The target, large ribosomal subunit protein uL24: MATNNGAGKARHKFHVKKGDTVQVISGKDKGKVGKVSEVLPTAGKVIVEGVNMQTKHVKPQGDQQGQTLRREAPIYSCKVMLYSDKKKQASRVGHTVTDAGKKVRVLKKTGEILDK

The starting design, a 94-residue minibinder: GYPDLLAAVLYLAEIMRGAEDAGERFARAAEEIVDEMIARPNYPVDEYEDFLLMMEMRYDIEIDYIESPRDRRRIERAFRRFVRRMRRLIRRLQ

Predicted complex (target, then binder):
Amino acid sequence: MATNNGAGKARHKFHVKKGDTVQVISGKDKGKVGKVSEVLPTAGKVIVEGVNMQTKHVKPQGDQQGQTLRREAPIYSCKVMLYSDKKKQASRVGHTVTDAGKKVRVLKKTGEILDK
Amino acid sequence: GYPDLLAAVLYLAEIMRGAEDAGERFARAAEEIVDEMIARPNYPVDEYEDFLLMMEMRYDIEIDYIESPRDRRRIERAFRRFVRRMRRLIRRLQ
């Protein structure tokens, strides 16, 4: 989770972390499942493998042919849900406290504990 | 209608993270947004379903960080009403 450093502009809080498997729930990539490769706390965005592919065209110059580059662009974290590989479904995230007193994420739909 | 469903999610989330009067500001903004959607339903029903889900997920995150018990209770009440009104709209559009 991003750290808030006081009364100034707060950094975004996230339900997902790098490495989590997520499903896109809105937009052109709705339904796609992928791993979070990066979390962008100041923008409130994530980068998900195979999601929001941008095509960037490098202009032709002289006799050199232009080219197309593909990469994942950031998407807002509200567009993704945690995905359970075990149950093959997306779930909203809740929290619970372990026997050791640690607050951890739990998938509301499946009961799976995250953050071991 | 409201210009962008994603913009509405981000706007309501920003209010929940705000300082003073977050409860009253959220309640007013949420009602205004739903009123506009009911008056001018500009999107397919599945996009309203996606919007509601995004709001529920953002609410789940933000509600735990609201320091004022008064604001927290006000936002909880307003959000329950928001969800109810959105579900009614979605049923009408199906």

The site on the target joins a nonpolar patch (I25, Y76, C78, M81) with basic residues including K13, K30, K79, R92 and K108. The binder meets it with helix 1 and helix 3. Every structure and binding effect described here is predicted by computation, not measured. Each trial mutates the running best, initially the starting design, and is judged against it.

Problem 1. Is E62->Y, in helix 3, predicted to impair binding?

Solution. No, predicted binding improves, and the mutation is kept. E62 has no stable contact, whereas tyrosine lies against target K13 and hydrogen-bonds to its backbone. Binder R58 gives up its own bond to that backbone but reaches target C78, and binder R17 meets target H12. The ring probably helps by covering the lysine's hydrocarbon stem.

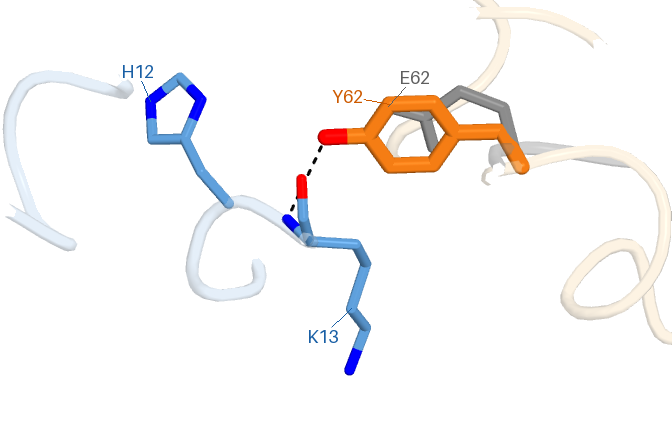
E62->Y near target H12 and K13, with the old side chain gray, the new one orange and target residues blue. The close-ups each come from a single predicted structure, whose polar contacts are dashed; a bond that most other predictions lack is treated as absent in the text.

Problem 2. What is your best estimate: does L10->G, in helix 1, strengthen, weaken or preserve binding?

Solution. It weakens it greatly, by this estimate. L10 rests on target Y76, and the variant has no reliable bound pose. Glycine removes that nonpolar contact and may also loosen the helix.

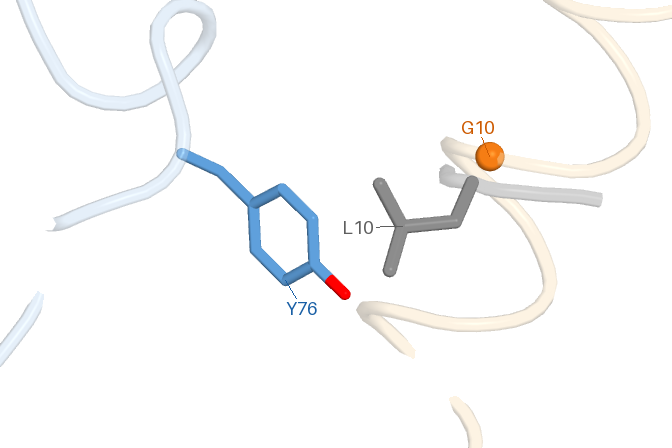
L10->G beside target Y76.

Problem 3. Say we put L53->Y into helix 3. Predicted gain, loss or no real change in binding?

Solution. A large predicted loss. L53 nestles among target I25, M81 and R92, but with tyrosine no dependable complex emerges. The rigid ring may be too big for the space.

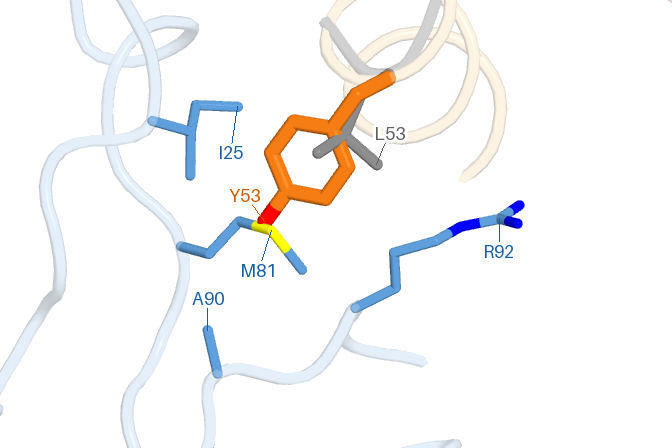
L53->Y laid onto the earlier pose, with target I25, M81 and R92.

Problem 4. Tell me whether the L10->R variant gains or loses predicted affinity.

Solution. It loses much of its predicted affinity, and its placement becomes uncertain. Arginine has ample size, so the contact with target Y76 seems to depend on leucine's shape and nonpolar character.

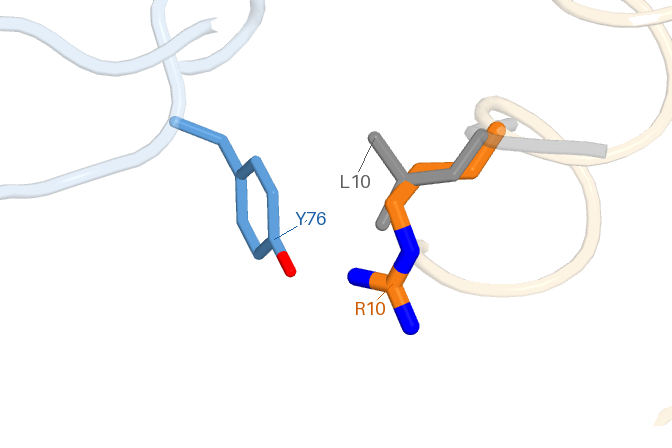
L10->R beside target Y76.

Problem 5. After D64->Q, in helix 3, does the modelled binder bind more or less avidly?

Solution. Far less avidly in the model, with no trustworthy pose. D64 has no lasting target contact, so contacts do not explain this. Its negative charge might attract the basic target from a distance.

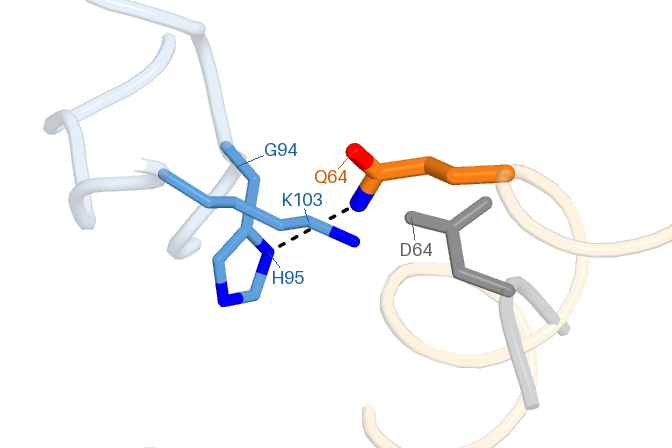
D64->Q near target G94, H95 and K103.

Problem 6. Is R17->W, in helix 1, expected to impair binding?

Solution. Yes, predicted binding is badly impaired. Arginine touches target H12, while tryptophan leans on K13. Binder Y62 loses its hydrogen bond to the K13 backbone, and binder M54 loses touch with target K79. The bulky ring plausibly disturbs its neighbors' fit.

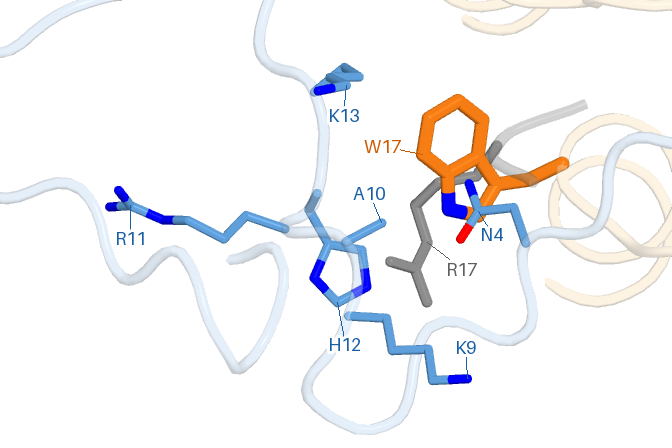
R17->W near target R11, H12 and K13.

Problem 7. By your estimate, does D64->R strengthen, weaken or preserve binding?

Solution. It weakens it sharply, by this estimate, leaving the pose unresolved. Again no direct contact accounts for the result. Both replacements of D64 remove a negative charge, which fits an electrostatic role without proving one.

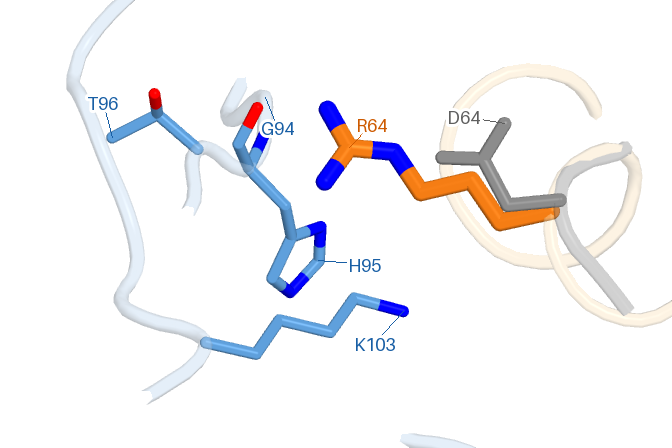
D64->R laid onto the earlier pose, near target H95 and K103.

Problem 8. Say we introduce D50->W in helix 3. Gain, loss or no real change in predicted binding?

Solution. A heavy predicted loss. D50 sits against target S26 and K30 and forms a salt bridge with the lysine. Tryptophan cannot supply that charge pair, which may be why no convincing pose remains.

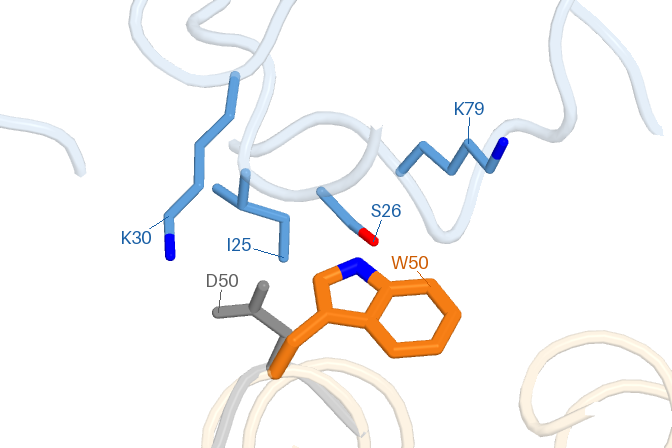
D50->W laid onto the earlier pose, with target S26 and K30.

Problem 9. Tell me whether R17->Q together with E56->W, in helix 3, gains or loses predicted affinity.

Solution. The pair loses a great deal of predicted affinity, and no secure pose is found. Beforehand, R17 touches target H12 and E56 forms a salt bridge with target R92. Losing the bridge is a plausible cause, but the two mutations cannot be separated.

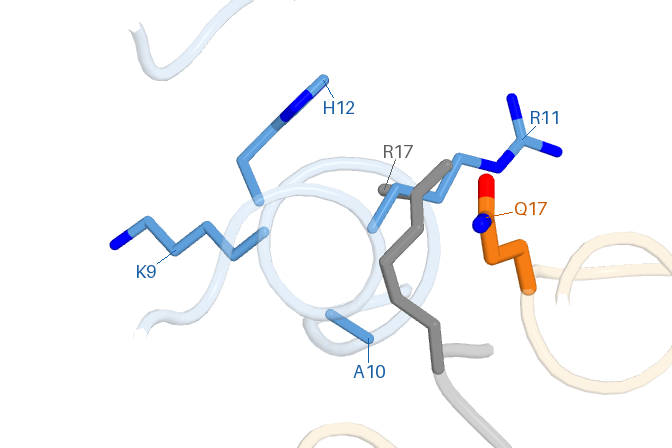
R17->Q near target R11 and H12.

Problem 10. After L53->G, is binding predicted to be more or less avid?

Solution. Much less avid, the prediction suggests, with no settled pose. Glycine has no side chain to offer target I25, M81 and R92. Since tyrosine also fares badly, this spot appears to need something of leucine's size.

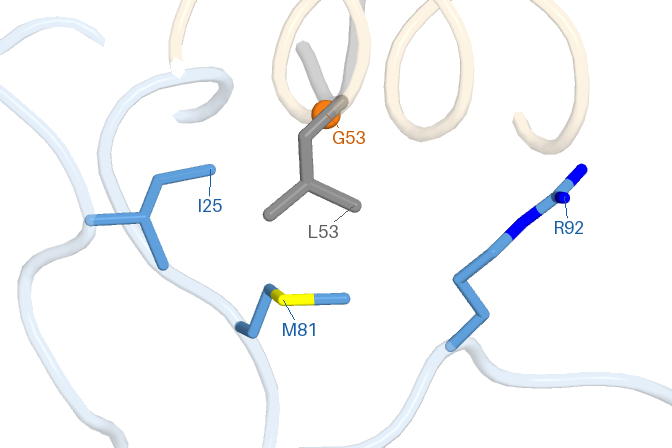
L53->G with target I25, M81 and R92.

Problem 11. Is R17->A predicted to impair binding?

Solution. No, predicted binding improves, and the mutation joins Y62 in the running best. Alanine gives up the contact with target H12 and only grazes R11, so added contact is not the reason. A small, helix-friendly residue may avoid both charge repulsion and the crowding suspected with tryptophan.

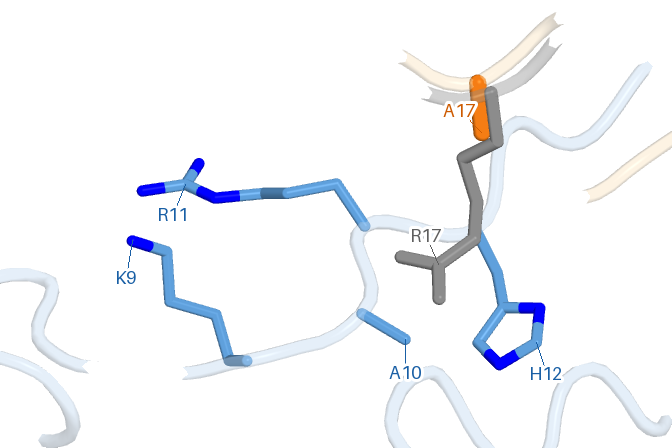
R17->A near target R11 and H12.

Problem 12. Would you estimate that Y62->G strengthens, weakens or preserves binding?

Solution. It weakens it severely, by this estimate. Both the contact with target K13 and the bond to its backbone vanish. Binder L6 also parts from target K79, and binder R58 loses a hydrogen bond to target H15. New contacts from binder D50 to target S26 and binder M57 to target V80 do not compensate, suggesting that tyrosine anchors this edge.

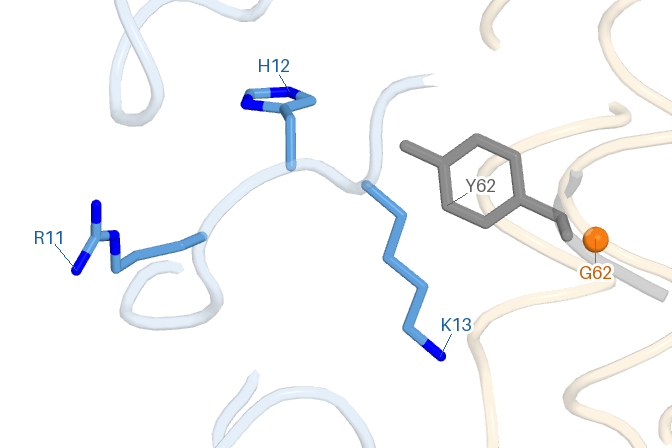
Y62->G near target H12 and K13.

Problem 13. Say we make L6->R in helix 1. Predicted gain, loss or no real change in binding?

Solution. A large predicted loss, with no credible pose. L6 lies against target Y76 and K79. Arginine would trade this nonpolar contact for a positive charge next to the lysine, probably a poor exchange.

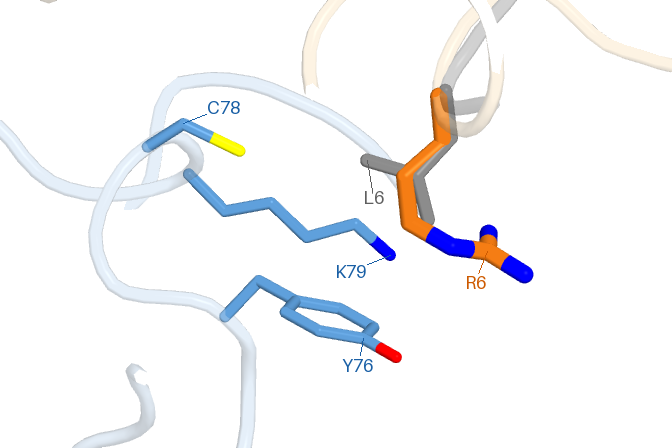
L6->R laid onto the earlier pose, with target Y76 and K79.

Problem 14. Tell me whether A17->P together with Y65->R, in helix 3, gains or loses predicted affinity.

Solution. Predicted affinity falls steeply, and the pose becomes doubtful. A17 only brushes target R11, while Y65 lies along target K13. Proline could distort helix 1 and arginine could repel K13, but this trial isolates neither effect.

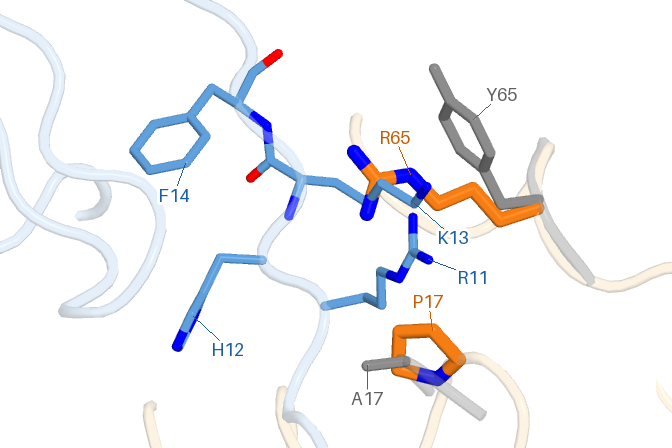
Y65->R and A17->P laid onto the earlier pose, near target R11 and K13.

Problem 15. After M57->Q and R58->E, both in helix 3, does the modelled binder bind more or less avidly?

Solution. More avidly in the model, and both mutations are carried forward. M57 touches target I25, C78 and M81. Glutamine stays against M81, leans on H15, and hydrogen-bonds to H15 and the backbones of C78 and V80. At binder position 58, glutamate keeps the contact with target C78 but loses arginine's hydrogen bonds to H15 and S77. Glutamine may satisfy buried polar groups and glutamate may suit the basic surface, but the credit cannot be divided.

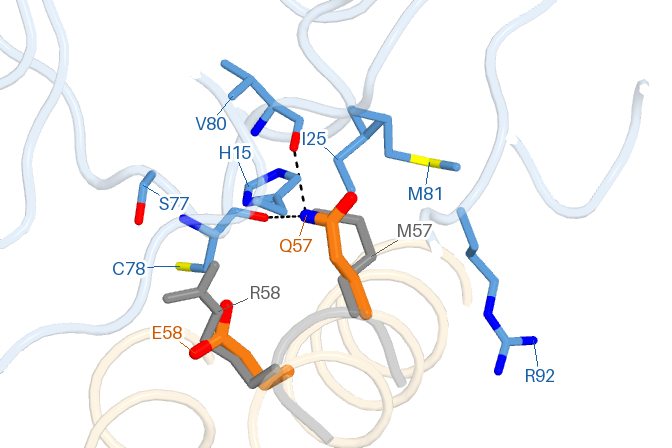
M57->Q and R58->E with target H15, S77, C78, V80 and M81.

Problem 16. Is E14->I, in helix 1, expected to impair binding?

Solution. No; predicted binding stays about the same, and the running best keeps E14. Neither side chain holds a contact with the target, which probably explains the tolerance.

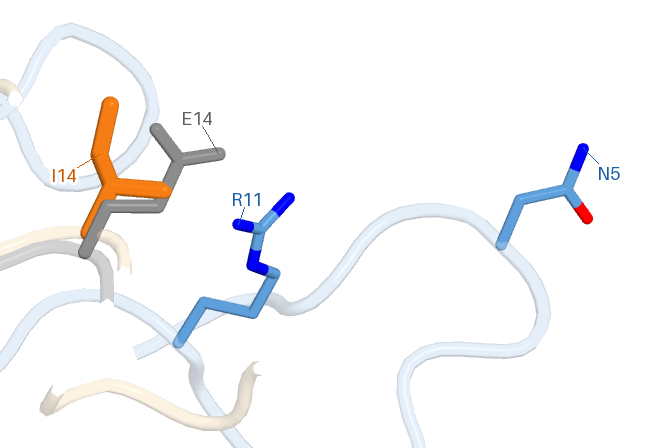
E14->I near target N5 and R11.

Problem 17. What is your estimate for D50->N: is binding strengthened, weakened or preserved?

Solution. Greatly weakened, by this estimate. Asparagine still hydrogen-bonds to target K30, but the salt bridge and close packing are gone. Because it is nearly the size of aspartate, charge looks decisive, in keeping with the tryptophan result.

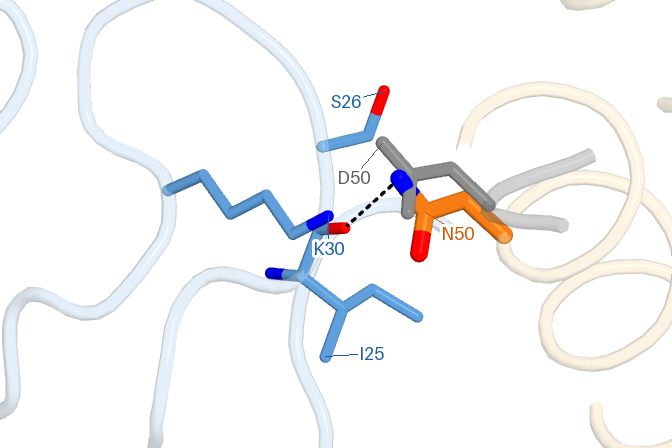
D50->N with target S26 and K30.

Problem 18. Say we place D46->H in helix 3. Gain, loss or no real change in predicted binding?

Solution. No real predicted change, and D46 stays. Both residues merely skim target K30, so this charge seems dispensable, unlike that of binder D50.

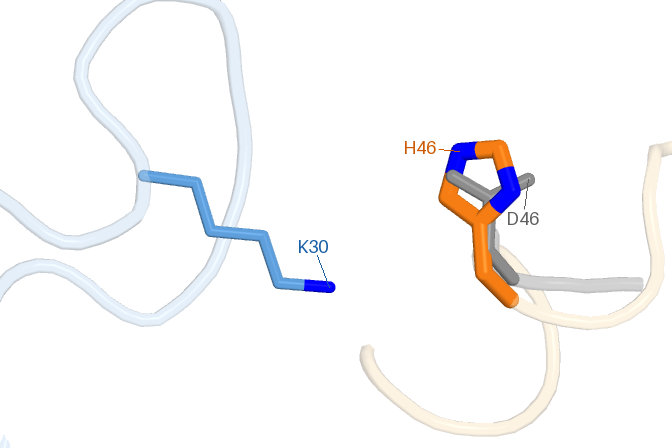
D46->H near target K30.

Problem 19. Tell me whether the L10->S variant gains or loses predicted affinity.

Solution. It loses predicted affinity, and the mutation is dropped. Small, polar serine does not maintain leucine's contact with target Y76. As with glycine and arginine, a missing nonpolar partner for that ring is the likely cost.

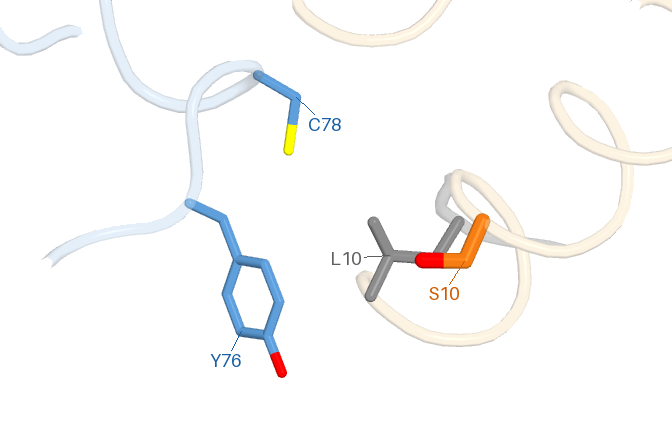
L10->S near target Y76 and C78.

The best design overall comes from trial 15 and carries R17->A, M57->Q, R58->E and E62->Y. It is predicted to bind far better than the starting design, through a confidently modelled interface.

Its sequence: GYPDLLAAVLYLAEIMAGAEDAGERFARAAEEIVDEMIARPNYPVDEYEDFLLMMEQEYDIYIDYIESPRDRRRIERAFRRFVRRMRRLIRRLQ

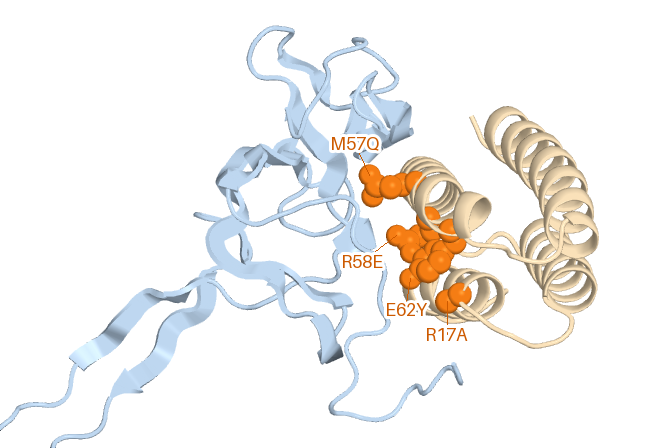
The final complex, with the target pale blue, the binder pale orange and the mutated side chains as orange spheres.

For this target, the predictions favor a nonpolar center bordered by acids and aromatic rings. Binder L6 and L10 cover target Y76, and binder L53 fits against target I25 and M81, with leucine preferred over every replacement tried. Binder V9 and M54 add contacts around target C78 but are untested.

Around this center, the predictions favor aspartate at binder position 50 for target K30, tyrosine at 62 for target K13, and small alanine at 17. Q57, with its hydrogen bonds to target H15 and the nearby backbone, is favored as a pair with E58. Binder E56 and D60 form salt bridges with target R92, D60 also with K108, and binder I61 and Y65 flank target K13, though none is tested alone.

The predictions argue against arginine at binder positions 6 and 10, bulky rings at 17, 50 and 53, and shrinking 10, 53 or 62. They also disfavor losing the acid at 50 or at 64, although D64 makes no steady contact. Positions 14 and 46 each tolerate the one change tried.